# Side-chain swaps in a minibinder against NADH-quinone oxidoreductase subunit C

The target is bacterial NADH-quinone oxidoreductase subunit C.

Target sequence: MTRNDLVVDKLRAALGAAVEEISDFRDERTIFVPKNKLIETCRLLRDDPALRYNFLSDIVADDYLPDFPRFVVSYHLLSMPNKHRLRLRVWVDDPDDGPPTLADVWPIATWLEMEVYDLMGVRFAGNGSLRRLFLPEDWQGHPLRKDYPLGYEEVQFSFNWQEIDAKKPYAKQ

Starting binder sequence: LRETARQFRRLEVEALLNNDPDLFQRTFDAAQRFFRDYRDEMDDQLRDFMPVLLAEMQYFANIFEEERRQ

In silico complex, binder last:
């Protein structure tokens, strides 16, 4: 039994039909779960002694416009004890009603969720800190969405690259 | 300062994905110095983020230490 098979067996035993779709690319398994089962799934993945996915390495949102549901949120996990990677995906049809925050599962999630909100506009329920990571608080729009105005983006980045360049955090000059 | 903190996170991710305890420890030590030395210059979001990052790094530092003893 592979580690990928073990993960699916554990998830199906606990969640039943809620395990929606399974795919593999090279050794990384991707599992789709409903957003209302996300916390329960993540707690199982973190806490089950055979699984122990104790590192949330990244949260990424993808925009599949014009597809429905439009957004997918991907959670990249690592089990350090088992040296095994796993990707969870959650479909999001309304970015204002996104997945629940994973801050109580992996505290770093609050920051990763803020990054997704800043660039893609997916709101994570219960994350009260969703604001102002990369863009000014009054910035209009979410620049990684496919329907972000191209003229607006080009003009705004032209004006902002000089400002961003001047604010680089490394010490030079 | 935010870009520096993002670089520490990127290095943490790299060290953990590659199972590289030397890179991890250097990154952790540097992140601790960064928070100590620049804490008062950080904005509220970064000042909230750095303790979370450092606590995560401490957790994985302990795991690397346990693996070394085994």
């Amino acid at each position: 039994m592979t580690r990928n098979d073990l993960v699916v067996d554990k998830l199906r035993a606990a969640l039943g039909a809620a395990v929606e779709e399974i795919s593999d690319f090279r050794d990384e398994r991707t599992i789709f779960v409903p957003k209302n089962k996300l916390i329960e799934t993540c707690r199982l993945l973190r806490d089950d002694p055979a699984l122990r996915y104790n590192f949330l390495s990244d949260i990424v949102a993808d925009d599949y416009l014009p597809d429905f549901p439009r957004f997918v949120v991907s959670y990249h996990l690592l089990s350090m004890p088992n040296k095994h990677r796993l990707r969870l995906r959650v479909w999001v049809d309304d970015p204002d009603d996104g997945p629940p925050t994973l801050a109580d599962v992996w505290p770093i999630a609050t920051w990763l969720e803020m990054e997704v909100y800043d660039l893609m506009g997916v709101r994570f329920a219960g994350n009260g800190s969703l604001r102002r990571l990369f863009l000014p608080e009054d910035w209009q729009g979410h620049p990684l969405r496919k329907d972000y105005p191209l003229g607006y983006e080009e003009v705004q980045f032209s004006f902002n690259w000089q400002e961003i360049d001047a604010k680089k955090p490394y010490a030079k000059q | 300062l935010r870009e520096t903190a993002r670089q520490f996170r990127r290095l943490e991710v790299e060290a953990l994905l590659n199972n590289d305890p030397d890179l991890f420890q250097r990154t952790f030590d540097a992140a601790q110095r960064f928070f100590r030395d620049y804490r008062d210059e950080m904005d509220d979001q970064l000042r909230d983020f750095m303790p979370v990052l450092l606590a995560e790094m401490q957790y994985f530092a302990n795991i690397f230490e346990e693996e070394r003893r085994q």

All structures and binding effects described here come from computation rather than experiment.

## Helix 1 and the surface around target Phe55

The first step, p.Arg9Tyr in the binder's helix 1, is predicted to be harmful. Arg9 lies against target Phe55 and Ile108 and hydrogen-bonds to the backbone of Leu56 and Ser57. Tyrosine keeps the backbone bonds and Ile108 but trades Phe55 for Leu112. A flexible, positively charged arginine may suit this spot better than a rigid ring. The starting design remains the current lead.

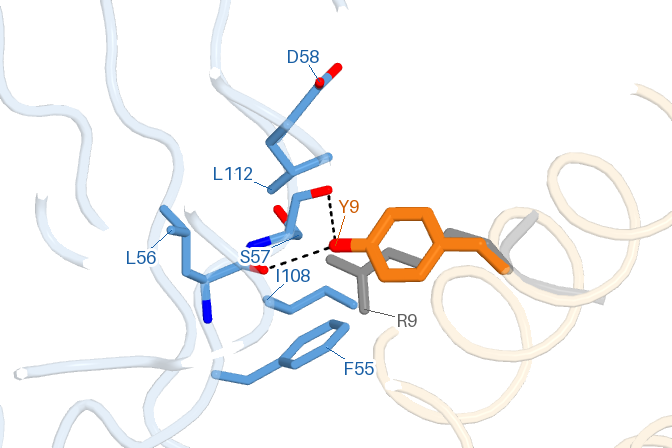
Binder p.Arg9Tyr, with the old side chain in gray, the new one in orange, and target residues including Phe55, Leu56, Ser57 and Ile108 in blue. Here and below, any dashes link polar atoms that lie close in one sampled model; the text follows the consensus of the predictions, so the two can differ.

Farther along the helix, p.Leu16Lys is predicted to bind far worse. Leu16 rests on target Phe55 and Met80, whereas the lysine variant cannot be placed reliably. A likely cause is the cost of putting a charge against this nonpolar patch.

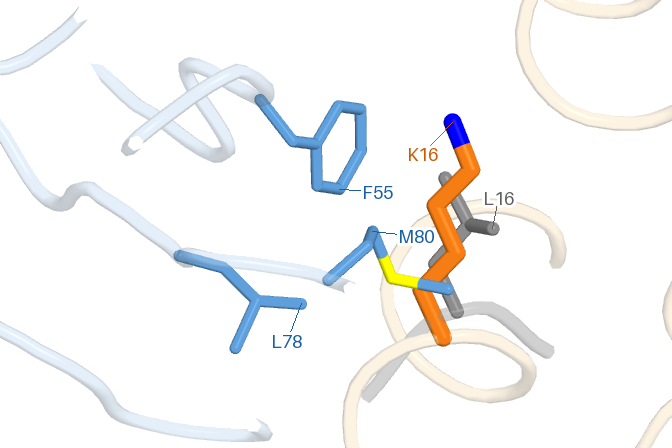
Binder p.Leu16Lys beside target Phe55, Leu78 and Met80.

At the same position, p.Leu16Tyr is predicted to be very harmful. Tyrosine keeps target Met80 but loses Phe55, and the binder shifts. Binder Tyr59 parts from target Asn54, while binder Phe49 leaves target Ile108 for Thr110 and Met114. The ring seems too bulky for the space, so leucine stays.

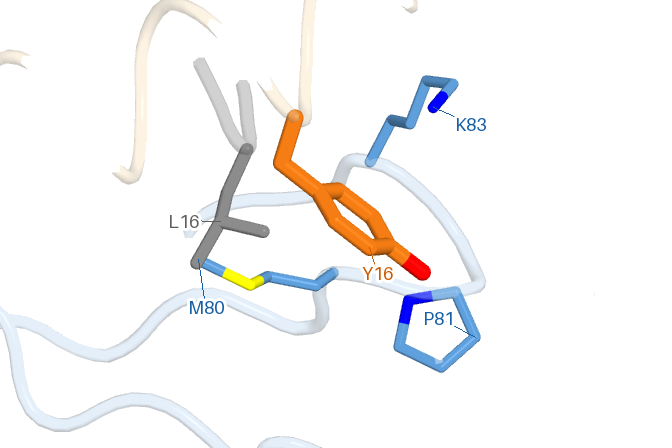
Binder p.Leu16Tyr near target Met80, Pro81 and Lys83, with the old binder overlaid on the new pose.

## The two ends of helix 1

The paired swap p.Leu1Val/p.Arg2Thr, at the binder's N terminus, is predicted to be harmless but brings no gain. Position 1 has no lasting target contact in either form. Arg2 touches target Leu133 and hydrogen-bonds to its backbone, while threonine leans on target Trp111 instead. The loss and gain may cancel, and the pair is not kept.

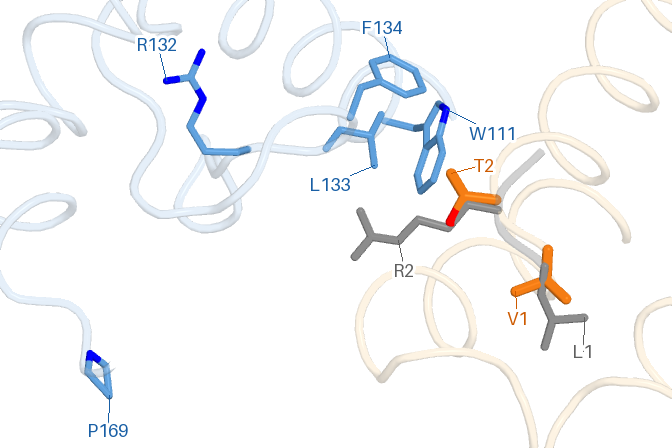
Binder p.Leu1Val/p.Arg2Thr with target Trp111, Leu133 and Phe134.

In the loop after helix 1, p.Asn19Asp leaves predicted binding about the same. Asparagine only grazes target Met80 and Lys83, and aspartate forms a salt bridge with that lysine. Such bridges often gain little when water competes for both charges, which may apply here. The current lead keeps Asn19.

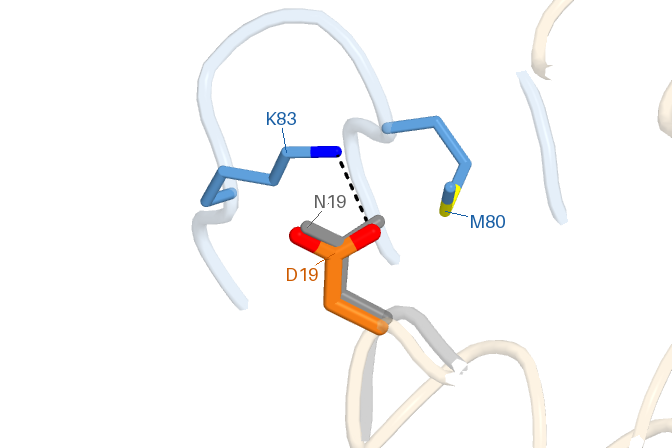
Binder p.Asn19Asp next to target Met80 and Lys83.

## The patch around target Trp111 and the binder's periphery

With p.Arg2Tyr/p.Gln45Phe, which changes helices 1 and 3 together, the design is predicted to bind better. Tyr2 gives up arginine's backbone bond to target Leu133, but hydrogen-bonds to Trp111 and Glu115 and lies against Trp111, Leu133 and Phe134. Where Gln45 only skimmed the target, Phe45 settles onto Trp111, Met114, Arg131 and Leu133.

Nearby, binder Arg6 shifts its packing from target Phe134 to Trp111 and Glu115, and binder Phe49 trades target Ile108 for Thr110. The new rings plausibly bury a largely nonpolar patch, though this step cannot divide the credit. Both swaps enter the current lead.

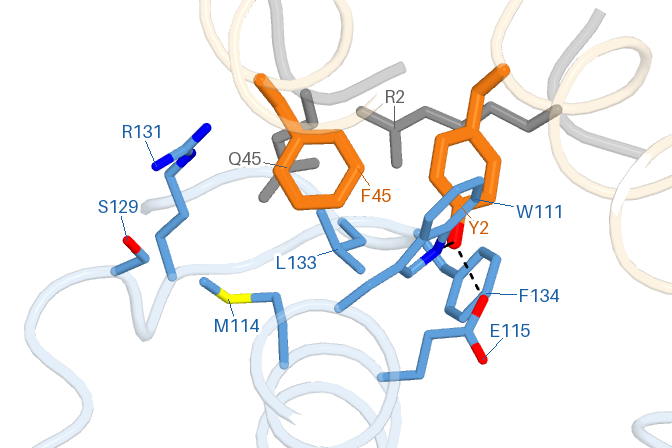
Binder p.Arg2Tyr/p.Gln45Phe among target Trp111, Met114, Glu115, Arg131, Leu133 and Phe134.

Back in helix 1, p.Phe8Leu is predicted to be neutral. Neither side chain engages the target steadily, so there is probably little to gain or lose, and Phe8 stays.

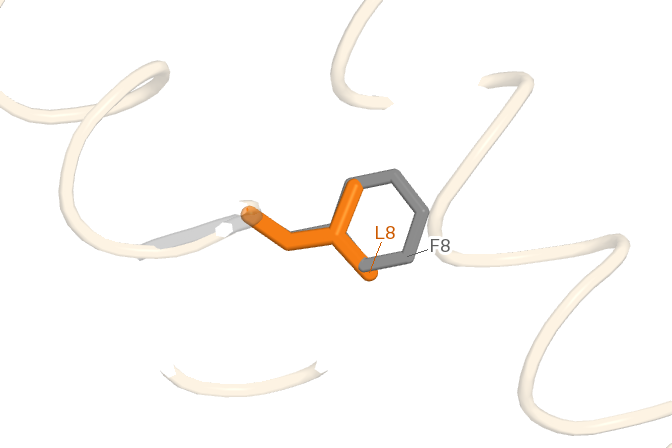
Binder p.Phe8Leu, with no target residue near enough to draw.

The helix 3 swap p.Phe49Thr makes little predicted difference. Phenylalanine touches target Thr110, Trp111 and Ser129, while the smaller threonine reaches only Trp111. The ring's extra reach apparently adds little, showing that a contact need not be an important one. The current lead is unchanged.

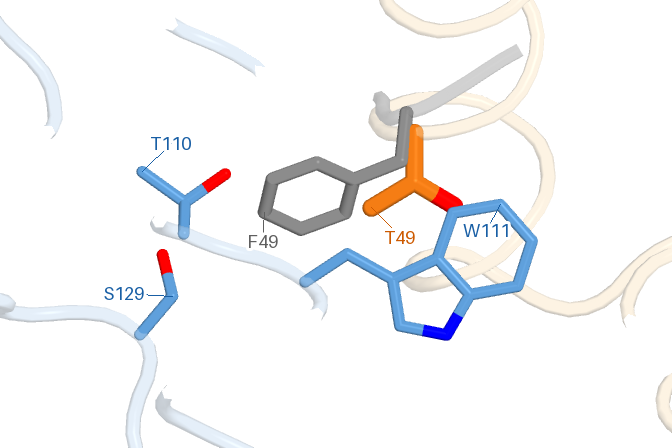
Binder p.Phe49Thr facing target Thr110, Trp111 and Ser129.

Next comes p.Tyr2Val/p.Gln7Ile in helix 1, which is predicted to be harmful. Valine still meets target Trp111, Leu133 and Phe134 but cannot make tyrosine's hydrogen bonds. Binder Arg6 and Leu53 also lose target Trp111, with Arg6 returning to Phe134. Position 7 has no steady contact either way, so losing Tyr2 is the likelier cause, although it is not tested alone. Both swaps are dropped.

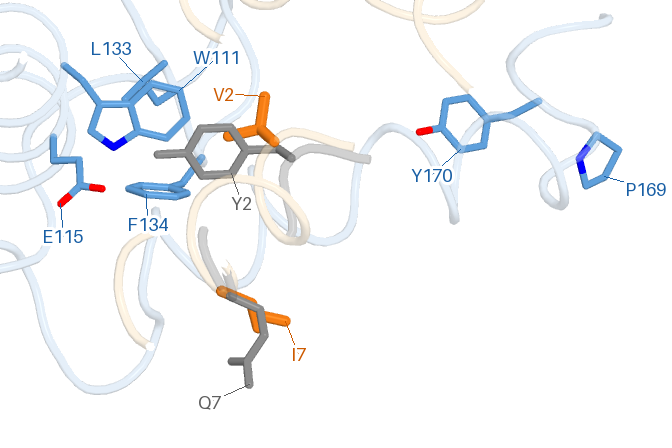
Binder p.Tyr2Val/p.Gln7Ile with target Trp111, Glu115, Leu133 and Phe134.

Near the end of helix 3, p.Glu66Ala is predicted to be harmless, with no benefit. Neither glutamate nor alanine holds a contact with the target, which probably explains why the charge is dispensable. The swap is not carried forward.

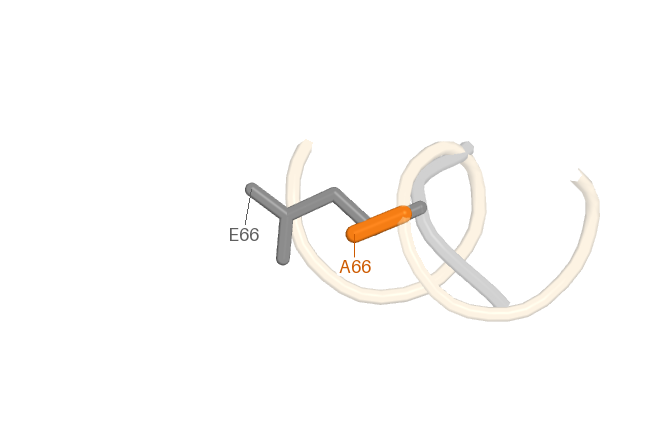
Binder p.Glu66Ala, with no target residue within drawing range.

Combining swaps in helices 1 and 3, p.Arg10Met/p.Leu53Val is predicted to bind worse. Leu53 spans target Ile108 and Trp111, but the shorter valine keeps only Trp111. Binder Val52 also loses target Ile108, and binder Arg6 loses target Trp111. Looser nonpolar packing is a reasonable explanation. Position 10 lacks a stable contact before and after, yet cannot be ruled out, and neither swap is retained.

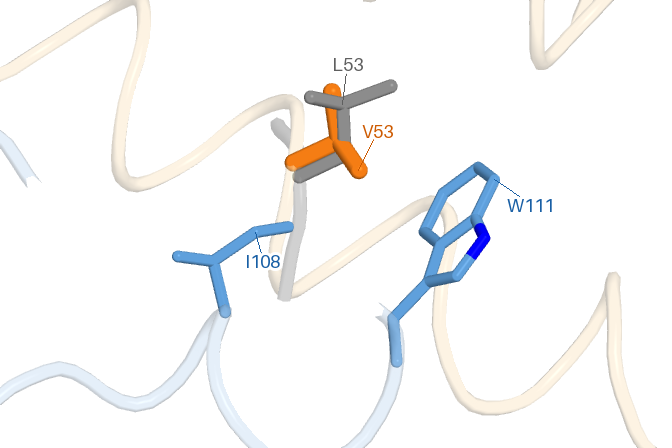
Binder p.Leu53Val against target Ile108 and Trp111.

The step p.Phe45Gln restores the starting residue in helix 3 and is predicted to be harmful. Glutamine touches and hydrogen-bonds to target Arg131 but gives up Trp111, Met114 and Leu133. Binder Tyr2 also loses its hydrogen bonds, and binder Arg6 shifts its packing from target Glu115 to Phe134. This single swap isolates a contribution from Phe45, which may both cover the patch and help seat Tyr2. The current lead keeps it.

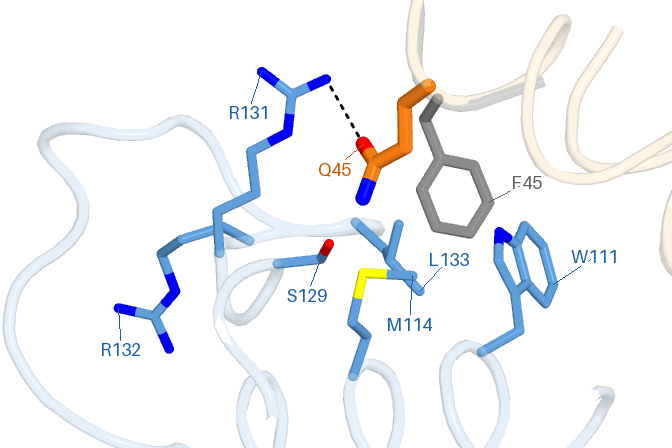
Binder p.Phe45Gln near target Trp111, Met114, Arg131 and Leu133.

## Helices 1 and 3 at target Phe55

In helix 1, p.Leu16Trp is predicted to bind much worse. Leucine's fit against target Phe55 and Met80 gives way to a model with no dependable binding arrangement. Taken with lysine and tyrosine, this suggests that the site needs a nonpolar side chain of moderate size, and Leu16 remains.

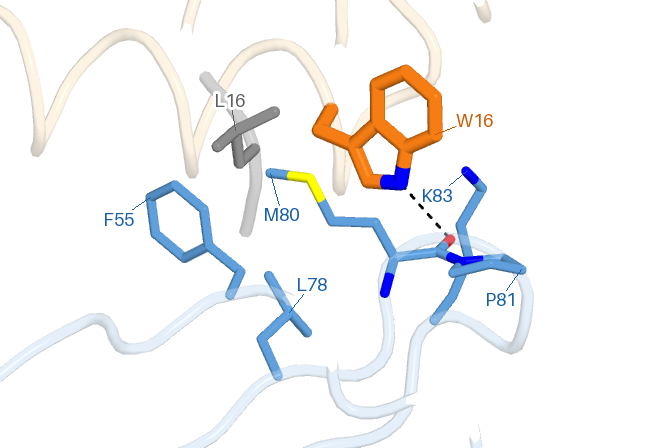
Binder p.Leu16Trp with target Phe55, Leu78, Met80, Pro81 and Lys83.

For p.Glu56Ile, in the middle of helix 3, the predicted harm is large. Glu56 lies along target Phe55 and Ile108, and the isoleucine variant yields no trustworthy pose. These contacts do not explain the result, since nonpolar neighbors might be expected to welcome isoleucine. Its branching close to the backbone could be a poor fit. Glutamate is retained.

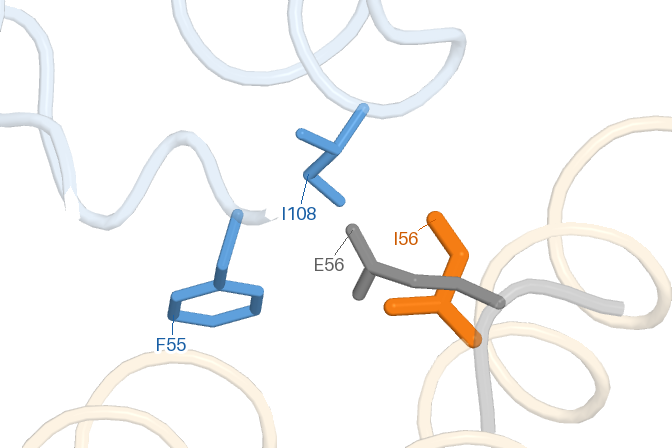
Binder p.Glu56Ile beside target Phe55 and Ile108.

## The edges near target Leu133 and Met80

The helix 1 pair p.Tyr2Met/p.Arg10Phe is predicted to bind worse than the current lead. Methionine keeps only target Leu133, losing tyrosine's hydrogen bonds and its packing with Trp111 and Phe134. Binder Arg6 moves from target Trp111 and Glu115 to Phe134, and binder Phe49 from target Thr110 to Ile108. Position 10 again makes no lasting contact. As with valine, the loss of Tyr2 is the probable but unproven cause, and the pair is set aside.

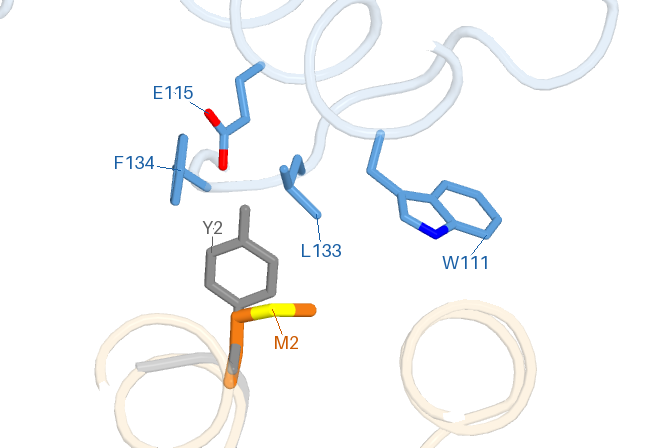
Binder p.Tyr2Met near target Trp111, Glu115, Leu133 and Phe134.

Toward the end of helix 3, p.Ile63Phe is predicted to be helpful. Isoleucine merely brushes target Asn54, whereas phenylalanine reaches Met80 and Pro81. The larger ring likely extends the nonpolar cover that binder Leu16, Phe60 and Phe64 already give target Met80. This swap joins the current lead.

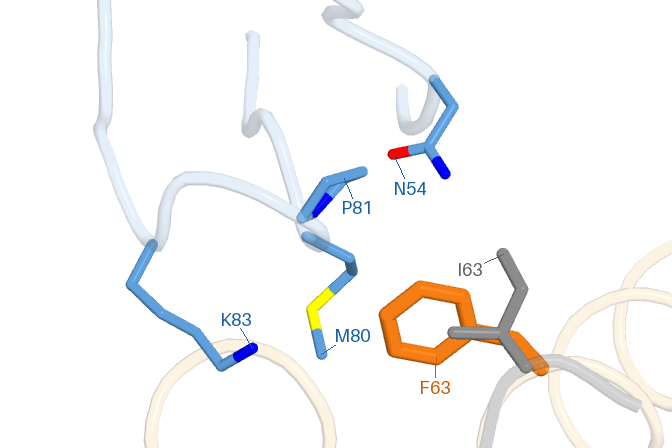
Binder p.Ile63Phe with target Asn54, Met80, Pro81 and Lys83.

## The whole interface

The best design carries p.Arg2Tyr/p.Gln45Phe/p.Ile63Phe. It is predicted to bind far better than the starting design, and its interface is modelled with confidence.

Final binder sequence: LYETARQFRRLEVEALLNNDPDLFQRTFDAAQRFFRDYRDEMDDFLRDFMPVLLAEMQYFANFFEEERRQ

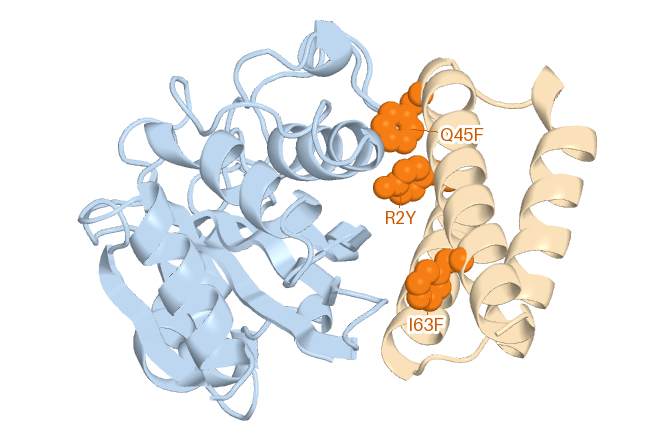
The final complex, with the target in pale blue, the binder in pale orange and the side chains changed by p.Arg2Tyr/p.Gln45Phe/p.Ile63Phe as orange spheres.

The predictions favor a binder that covers two largely nonpolar target patches. Around target Trp111, they favor phenylalanine at binder position 45. Paired swaps also point, less firmly, to tyrosine at 2, which offers both a ring and hydrogen bonds, and to leucine at 53, which is long enough to reach target Ile108 too.

Around target Phe55 and Met80, the preferred binder residues are a medium-sized, nonpolar leucine at 16, an aromatic ring at 63, glutamate at 56, and arginine at 9 reaching to the target backbone. Binder Arg6 and Glu67 add modelled salt bridges to target Glu115 and Lys83, and binder Tyr59 hydrogen-bonds to target Asn54, though no step changes these residues.

The predictions argue most strongly against lysine or a large ring at binder position 16 and isoleucine at 56, and also against tyrosine at 9 and glutamine at 45. The swaps at 8, 19, 49 and 66 make little difference. The predicted gains come with aromatic rings added where the binder only loosely covers nonpolar surface, while the residues already seated on target Phe55 stay in place.